Target, a DUF3168 domain-containing protein from Alphaproteobacteria: MSAELAFQAGLLGHLSASPSVQGVFGHPARLFDRAPGGIAYPFVSLGRGESESADGDGVDLIEHRLTLHVWGRRDDADSVKTGIGALRKALRAGVPELDGAWRCVTCHVVYADVFSASDSRLLHALVRVRALIEAG

Starting antibody Fv (heavy chain H: and light chain L:, each numbered sequentially): VH: QVQLVQSGAEVKKPGASVKVSCKAFGYTFTDYAMHWVRQAPGQGLEWVGWIIPEYGYTRYAQKFQGRVTMTRDTSISTAYMELSRLRSDDTAVYYCARDKWEYIGGGLDYWGQGTMVTVSS VL: DIQMTQSPSSVSASVGDRVTIACQASQSISNYLNWYQQRPGKAPQLLIYKASTLQSGVPSRFSGSGSGTDFTLTINSLQPEDFATYYCQQSLSTTYTFGGGTKLEIK

Here is the predicted structure of the unmutated complex.
């Protein structure tokens, strides 16, 4: 399993287990790799990830950056902002546990912003997560 | 090869508007944020704003709020920056530049050739 | 906005010299610091991103260091093509800011 796939699975598991995330996104939490049609708001879907070797330490560390998409209704604008806060809180509480070949060293939100989507009824947050991943 | 090609030089009177274009070649236009940076003659670099081409989302530097509009046409891989209510201190070379990452944070790895905008009465 | 202060504003040096340029942020920016080179009449070019990672195609005589608020660009064994203006720039915030620039002139 690649570091990238291990991280995505670990991140989904870590966020899904968080009570703060469940409080905004439901139980079970509406967090998806690819969201099914007709999903209730708010929800999170995974976006594109990028990886590169970490500077200065040698080849054992990978920096991974992953975009999370938070979707919510405009008439419930607080849900998206509260959702971003819940995601930050879950990552401050600990790093994702990864499959045994990989270990997440750090993981945090480095960028988050909320936009009005093309569908004027929706808000769309772009949330970027930066992680350092080590072979175990 | 990644290349950003900008529209030609413009001469404008105070109070007018200018719209500069930036056409992207050699990469998937919608995968990277596009920034605009200006440089007045003999001066340093000044960030104007960015656009995320996939969604059309923008953020602008505070001093340009209300005067700048950034748009794009994804069918022709082209970004635009429009600056209104021009004044003489808007005279500058305006560059488009691609963010290294899908959205911001990666540094600006490819730059257009620049478009000189001169505002004089 | 995060303010970026470069020093010195200009420096004179000879081919073969080692030159150091400093950049300070008004608050911690972790390693979200980039360096650009601008030759006269040309668009800027990215040299270094993430404080210390060389952009592809940049000669190894360029190096960057620092984290938090204090950053340094070092050019070892200066070449004639290195006489240019250098800018630092933070990319932590959703609104980017550049340093004022450092002009490197031939002595």
């Amino acid at each position: 399993m690649s570091a990238e796939l291990a991280f995505q699975a670990g991140l989904l598991g870590h966020l899904s287990a968080s009570p703060s995330v469940q409080g905004v996104f439901g139980h079970p939490a509406r967090l998806f790799d690819r969201a099914p049609g007709g999903i209730a708001y708010p929800f999170v879907s995974l976006g594109r990830g990028e990886s590169e070797s970490a500077d200065g330490d040698g080849v054992d560390l990978i920096e991974h950056r992953l975009t999370l998409h938070v979707w919510g209704r405009r008439d419930d604008a607080d849900s998206v902002k509260t959702g971003i806060g819940a995601l930050r809180k879950a990552l401050r509480a600990g790093v994702p546990e990864l499959d045994g070949a990989w270990r997440c060293v750090t993981c945090h939100v480095v960028y988050a912003d909320v936009f009005s989507a093309s569908d004027s009824r929706l808000l769309h947050a772009l949330v970027r997560v930066r992680a350092l991943i080590e072979a175990g | 090869q990644v290349q950003l090609v900008q529209s030609g030089a413009e001469v404008k009177k105070p109070g007018a508007s200018v719209k500069v274009s930036c056409k992207a070649f050699g990469y998937t236009f919608t995968d990277y944020a596009m920034h605009w940076v200006r440089q007045a003659p003999g001066q340093g670099l000044e960030w104007v704003g960015w656009i995320i081409p996939e969604y059309g989302y923008t953020r602008y530097a505070q001093k340009f709020q209300g005067r700048v509009t950034m748009t794009r046409d994804t069918s022709i891989s082209t970004a635009y920056m429009e600056l209104s209510r021009l004044r003489s201190d808007d005279t500058a070379v305006y560059y488009c530049a691609r963010d290294k990452w899908e959205y911001i944070g990666g540094g600006l790895d490819y730059w257009g050739q620049g478009t000189m905008v001169t505002v004089s009465s | 906005d995060i303010q970026m202060t470069q020093s010195p504003s200009s420096v004179s040096a000879s081919v073969g010299d080692r030159v150091t340029i400093a950049c300070q942020a008004s608050q911690s920016i972790s390693n979200y610091l980039n360096w650009y080179q601008q030759r006269p009449g040309k668009a800027p070019q990215l040299l270094i991103y993430k404080a210390s990672t060389l952009q592809s195609g940049v000669p190894s005589r360029f190096s960057g260091s620092g984290s938090g608020t204090d950053f340094t660009l070092t050019i070892n064994s200066l070449q004639p093509e290195d006489f240019a203006t250098y800018y630092c720039q933070q990319s932590l915030s959703t609104t980017y800011t550049f340093g004022g620039g450092t002009k490197l002139e031939i002595k």

All structures and effects on binding reported here come from computation, not from experiment.

## Trial 1: H:Y57F

The CDR-H2 mutation H:Y57F gives far lower predicted affinity than the starting design, which remains the baseline. H:Tyr57 lies against target Phe115, Ala117 and His124 and hydrogen-bonds to the histidine. Phenylalanine keeps the ring but lacks the hydroxyl, suggesting that this bond matters. The variant cannot be placed reliably on the target, so its contacts are unknown.

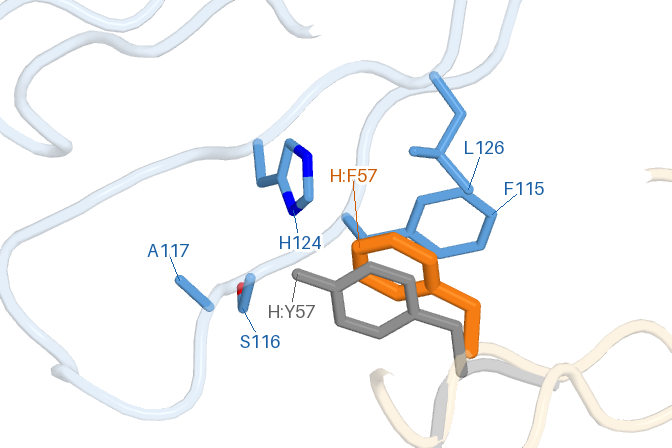
H:Y57F overlaid on the baseline pose, with the old side chain gray, the new one orange and target residues, including Phe115, Ala117 and His124, blue. In every panel, a dashed line is a polar contact in that particular model; a bond that most other predictions lack is treated as absent in the text.

## Trial 2: H:Y57I and L:Y49H

Predicted affinity is far lower with H:Y57I and L:Y49H, and neither is kept. Isoleucine offers neither the ring nor the hydroxyl that H:Tyr57 presents to target His124. In the light-chain framework, the shorter histidine may not reproduce the hydrogen bond from L:Tyr49 to target Glu52. No dependable binding geometry emerges, and the two effects cannot be separated.

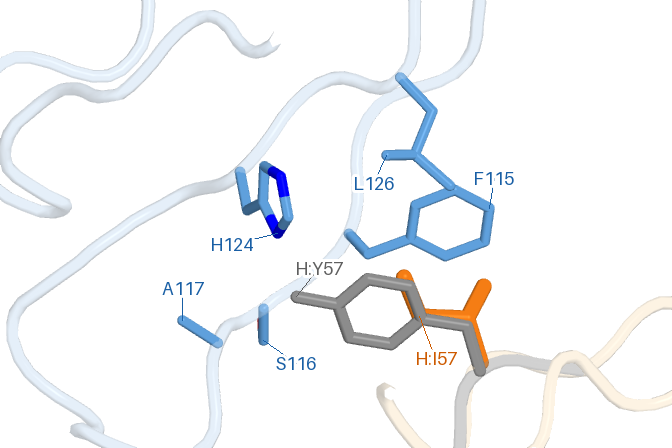
H:Y57I overlaid on the baseline pose near target Phe115, Ala117 and His124.

## Trial 3: H:I104F

H:I104F, in CDR-H3, yields higher predicted affinity and becomes the baseline. Both the old isoleucine and the new phenylalanine rest against target Tyr111. Since the partner is unchanged, the gain plausibly reflects a better fit: a flat aromatic ring can cover a tyrosine on an exposed strand more broadly than a branched aliphatic side chain can.

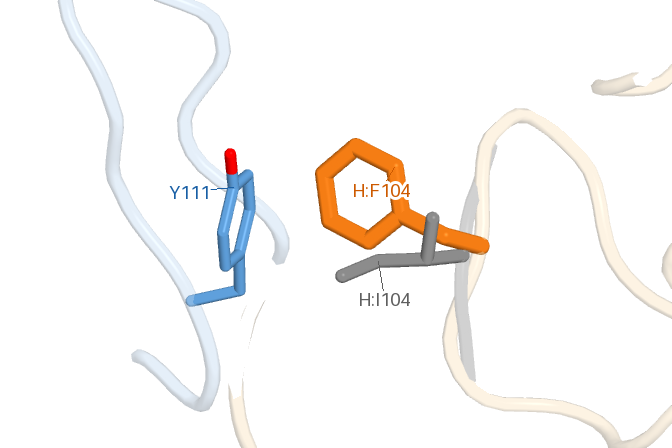
H:I104F beside target Tyr111.

## Trial 4: H:F104L and L:Y32N

Combining H:F104L with L:Y32N lowers predicted affinity, so the baseline stands. H:Leu104 still meets target Tyr111, but L:Asn32 loses the contact that the CDR-L1 tyrosine makes with target Val110. Hydrogen bonds also disappear from the H:Glu102 backbone to target Glu50 and Arg128, and from L:Asn31 to target Arg130, while the H:Asp31 backbone gains one to target Arg48. Removing either ring could loosen this region.

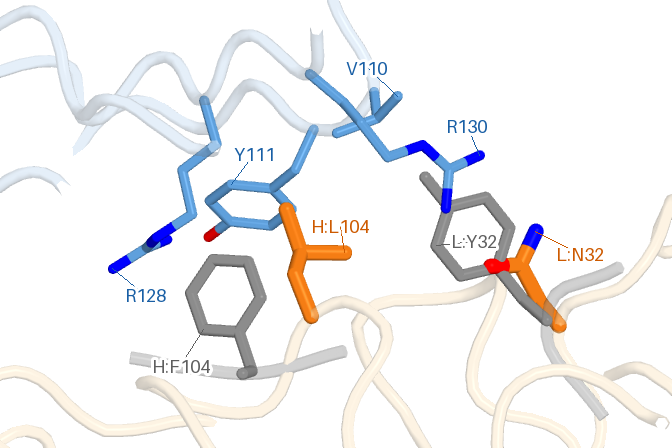
H:F104L and L:Y32N with target Val110, Tyr111, Arg128 and Arg130.

## Trial 5: H:Y55T

With H:Y55T, predicted affinity is much lower, and the mutation is dropped. H:Tyr55 in CDR-H2 sits against target His69 and His124. The short, branched threonine probably cannot span these histidines as an aromatic ring does, although the variant's placement is too uncertain to show this directly.

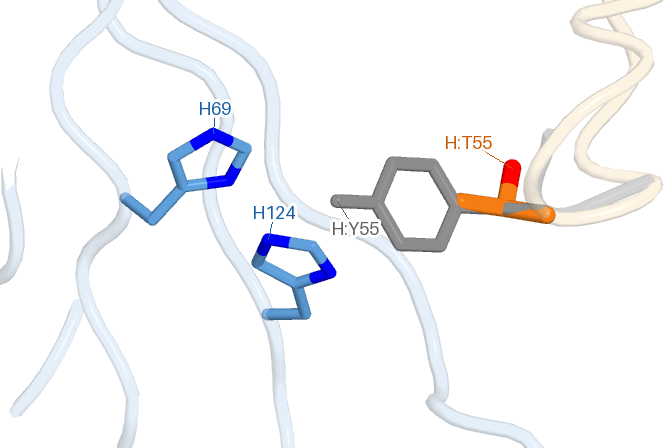
H:Y55T superimposed on the baseline pose beside target His69 and His124.

## Trial 6: H:T30Y and H:F104Y

The pair H:T30Y and H:F104Y has lower predicted affinity and is not retained. H:Thr30 in CDR-H1 only grazes target Arg48, and the larger tyrosine finds no lasting partner. H:Tyr104 stays against target Tyr111. Its added hydroxyl might be costly to bury, but the contacts do not explain the decline or assign it to either mutation.

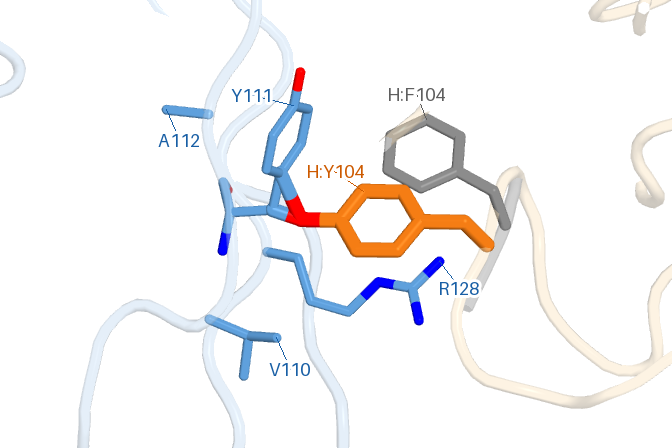
H:F104Y among target Val110, Tyr111, Ala112 and Arg128.

## Trial 7: H:W101F and L:T94H

Together, H:W101F and L:T94H give higher predicted affinity, and both enter the baseline. H:Phe101 lies against target Arg65 just as the tryptophan does, and L:His94 in CDR-L3 takes over the threonine's contact with target Tyr111. The H:Glu102 backbone loses its hydrogen bond to target Arg128. A smaller ring may fit better beside Arg65, or an imidazole may suit Tyr111, but neither mutation can be credited alone.

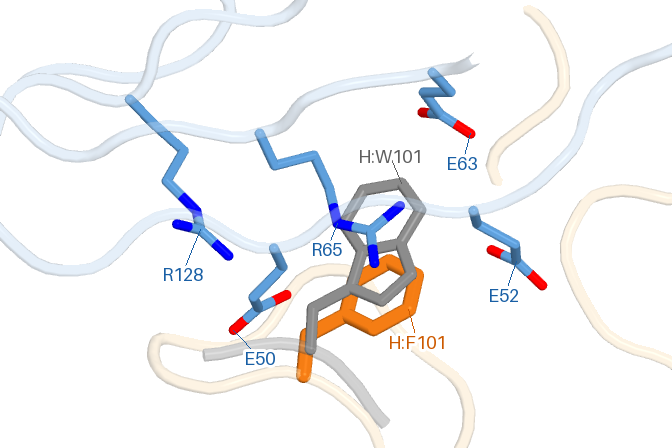
H:W101F near target Arg65, Glu50, Glu52 and Glu63.

## Trial 8: H:F104L and L:N31S

Lower predicted affinity follows H:F104L with L:N31S, leaving the baseline unchanged. Leucine preserves contact with target Tyr111, while L:Ser31 gives up the asparagine's marginal contact with target Arg130. The result agrees with the preference for phenylalanine over an aliphatic residue in trial 3, though the light-chain mutation may contribute.

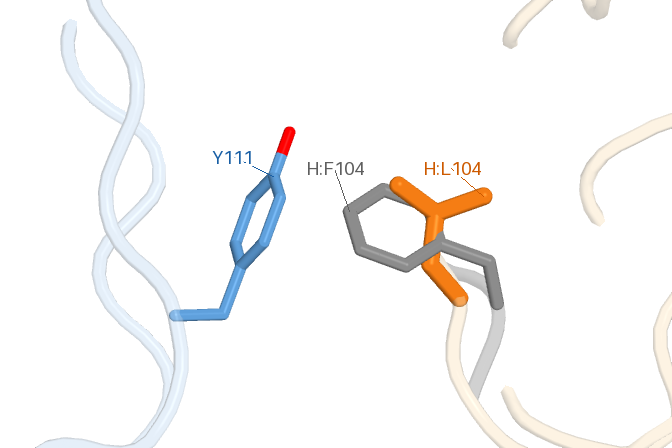
H:F104L next to target Tyr111.

## Trial 9: H:D31I and H:F104G

A variant carrying H:D31I and H:F104G shows lower predicted affinity and is set aside. H:Ile31 still touches target Arg48, but without the salt bridge and backbone hydrogen bond made by the aspartate. H:Gly104, having no side chain, loses target Tyr111 and merely brushes target Arg128. Both the missing charge pair and the missing ring are plausible causes.

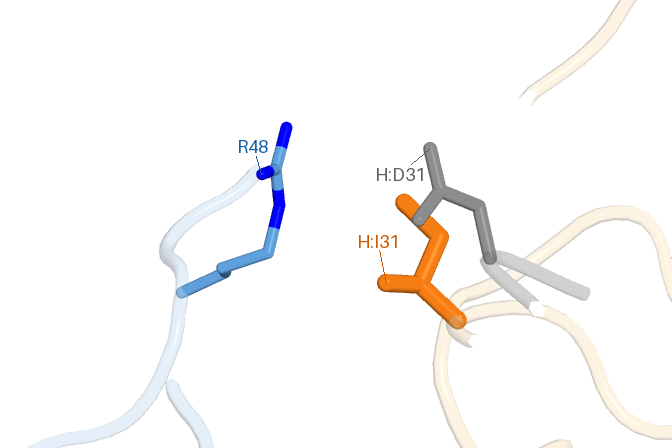
H:D31I beside target Arg48.

## Trial 10: H:R59V and H:F104W

Introducing H:R59V and H:F104W lowers predicted affinity sharply, and neither is carried forward. In the baseline, H:Arg59 forms a salt bridge with target Asp113, hydrogen-bonds to the target Val114 backbone and lies along target Phe115. Valine has neither the charge nor the reach for this role, and tryptophan may be too bulky beside target Tyr111. Without a reliable model of the complex, both explanations remain tentative.

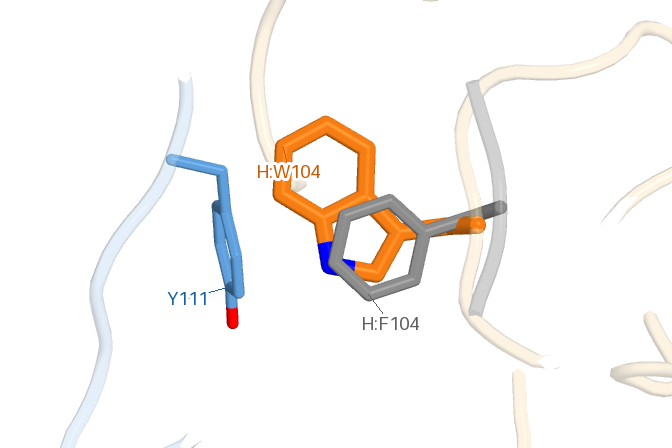
H:F104W overlaid on the baseline pose at target Tyr111.

## Trial 11: H:Y103E

Predicted affinity is far lower for H:Y103E, so the tyrosine stays. H:Tyr103 in CDR-H3 covers target Thr67 and Leu126. Glutamate touches both and even adds a hydrogen bond to Thr67. That bond probably fails to repay the loss of the ring and the cost of drawing a carboxylate out of water onto a partly nonpolar surface.

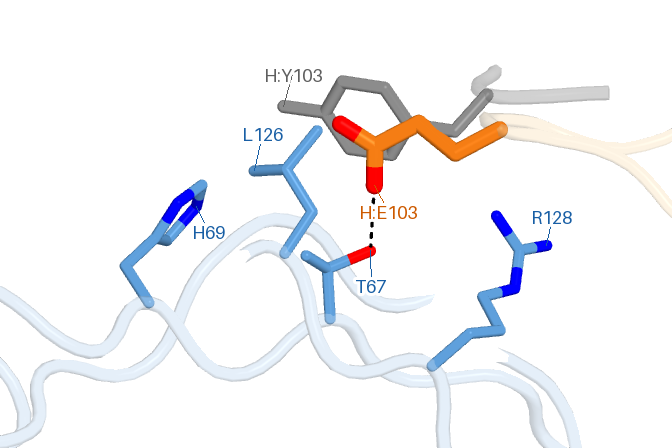
H:Y103E with target Thr67, His69, Leu126 and Arg128.

## Trial 12: H:Y57L

H:Y57L results in much lower predicted affinity and is discarded. Leucine is hydrophobic, but it cannot supply the tyrosine's flat face against target Phe115 or its hydrogen bond to target His124, and the variant has no trustworthy bound orientation. Taken with trial 1, this suggests that nonpolar bulk alone is insufficient here.

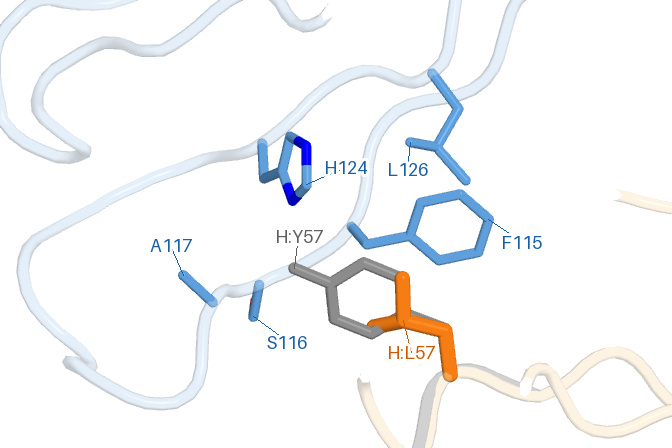
H:Y57L superimposed on the baseline pose near target Phe115, Ala117 and His124.

## Trial 13: H:E102R

The charge reversal H:E102R leaves predicted affinity essentially unchanged, and the baseline keeps glutamate. H:Glu102 forms salt bridges with target Arg48 and Arg128 but lies close to the negative target Glu50. Arginine lies against Arg48 and Glu50, losing those bridges and now facing a like charge in Arg48. Its backbone keeps the hydrogen bond to Glu50, and both it and H:Phe104 gain backbone bonds to Arg128. On this mixed-charge patch, either sign appears to bring offsetting benefits and costs.

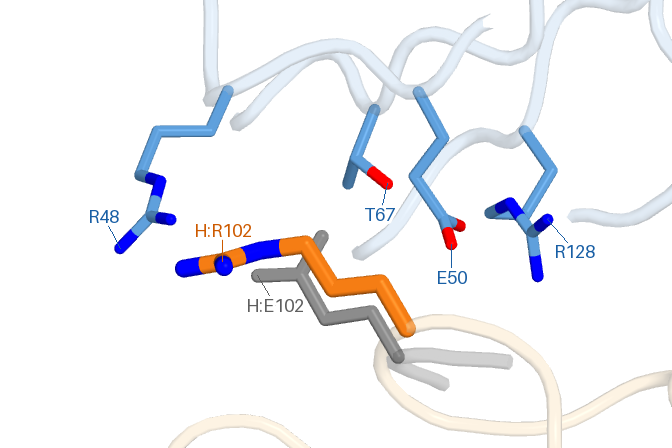
H:E102R among target Arg48, Glu50, Thr67 and Arg128.

## Trial 14: L:N31L and L:K50R

L:N31L and L:K50R together make predicted affinity far lower, and the baseline is retained. Like the lysine in CDR-L2, L:Arg50 pairs with target Glu52 and Glu63 near target Arg65, but it also presses against Glu63 and approaches target Arg130. L:Leu31 loses a faint contact with Arg130, and the salt bridge between H:Glu102 and target Arg48 disappears. Extra repulsion around the larger guanidinium group may contribute, although its effect is not isolated.

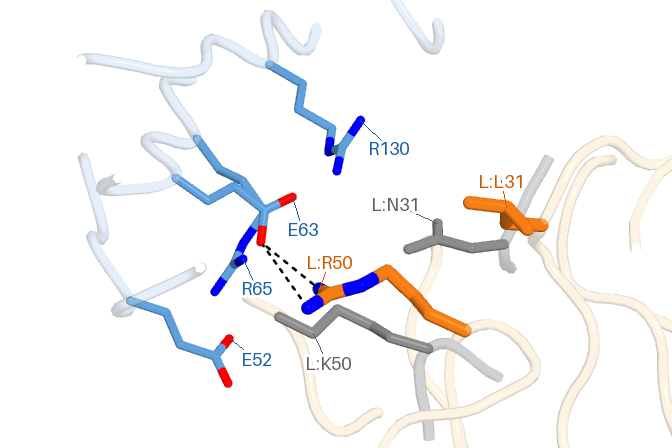
L:K50R and L:N31L with target Glu52, Glu63, Arg65 and Arg130.

## Trial 15: H:E102I

Predicted affinity is higher with H:E102I, which joins the baseline. Isoleucine gives up the glutamate's salt bridges and rests against target Arg48 and Glu50, while its backbone hydrogen-bonds to target Glu50 and Arg128. Arg48 finds other partners, forming a salt bridge with H:Glu54 and both packing and hydrogen-bonding with H:Tyr103. A neutral side chain apparently fits between the opposite charges without the repulsion that glutamate and arginine each encounter.

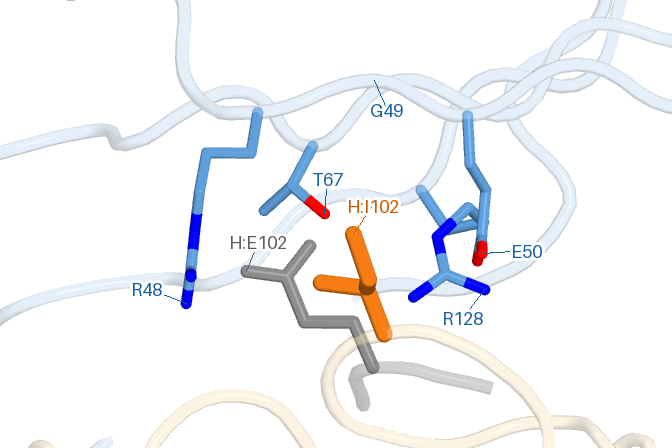
H:E102I near target Arg48, Gly49, Glu50 and Arg128.

## Trial 16: L:Y49T

The framework mutation L:Y49T lowers predicted affinity and is not adopted. L:Tyr49 leans on target Glu52 and hydrogen-bonds to it, whereas threonine makes no persistent contact with the target. Both carry a hydroxyl, so the difference is probably the reach that the ring provides.

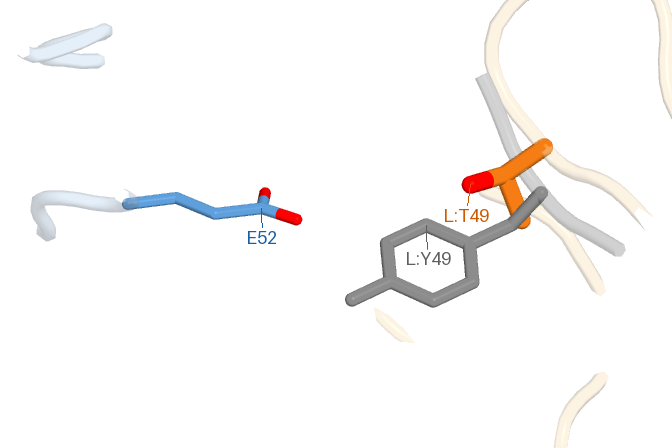
L:Y49T beside target Glu52.

## Trial 17: H:F104S and L:H94R

H:F104S combined with L:H94R gives much lower predicted affinity, and neither is kept. In the baseline, H:Phe104 contacts target Tyr111 and Leu126, with a backbone hydrogen bond to target Arg128; serine only skims target Val110. L:Arg94 gains a salt bridge to target Asp113 but loses the histidine's contact with Tyr111. H:Tyr103 also releases target Arg48, against which H:Asp31 now packs. The new charge pair seems unable to offset these losses, notably the uncovering of Tyr111 at both mutated positions.

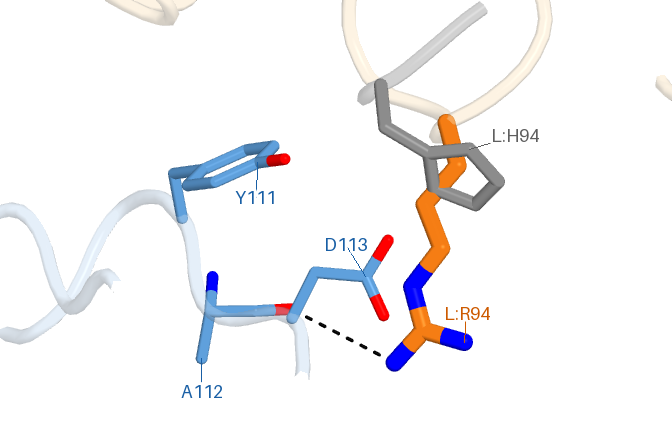
L:H94R with target Tyr111, Ala112 and Asp113.

## Final design and target preferences

The best design is that of trial 15, which carries H:W101F, H:E102I, H:I104F and L:T94H. Its predicted affinity is far higher than that of the starting design, and its interface is modelled with confidence.

Final sequence: VH: QVQLVQSGAEVKKPGASVKVSCKAFGYTFTDYAMHWVRQAPGQGLEWVGWIIPEYGYTRYAQKFQGRVTMTRDTSISTAYMELSRLRSDDTAVYYCARDKFIYFGGGLDYWGQGTMVTVSS VL: DIQMTQSPSSVSASVGDRVTIACQASQSISNYLNWYQQRPGKAPQLLIYKASTLQSGVPSRFSGSGSGTDFTLTINSLQPEDFATYYCQQSLSHTYTFGGGTKLEIK

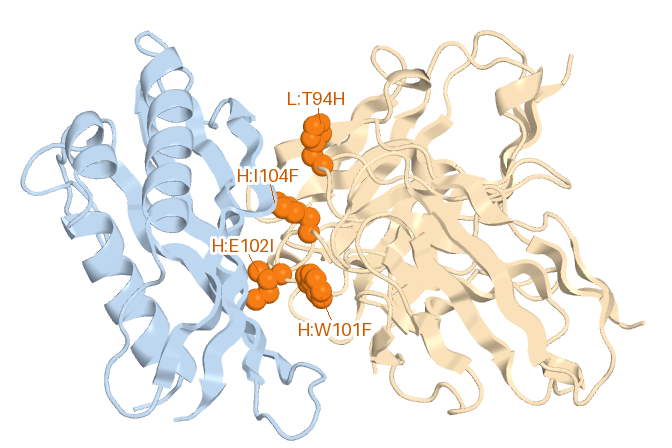
The final complex, with the target pale blue, the binder pale orange and side chains that differ from the start as orange spheres.

The predictions favor aromatic side chains spread across the target's strands. Single mutations give the strongest support to H:Tyr57 at target Phe115 and His124, H:Tyr55 at target His69 and His124, and H:Tyr103 at target Thr67. They also favor phenylalanine over isoleucine at H:104, against target Tyr111, and the long reach of L:Tyr49 to target Glu52. At H:102, between target Arg48 and Glu50, nonpolar isoleucine is preferred to either charge tested.

Evidence from paired mutations is less direct. It favors rings at H:Phe101, L:His94 and L:Tyr32, facing target Arg65, Tyr111 and Val110, respectively. It also supports keeping the salt bridges from H:Asp31 to target Arg48, H:Arg59 to target Asp113, and L:Lys50 to target Glu52 and Glu63.

The predictions disfavor removing the H:Tyr57 hydroxyl, shortening the contacting tyrosines, placing a carboxylate at H:103 and, less certainly, putting arginine at L:50. An added hydrogen bond or salt bridge is not expected to help when it comes at the expense of aromatic packing.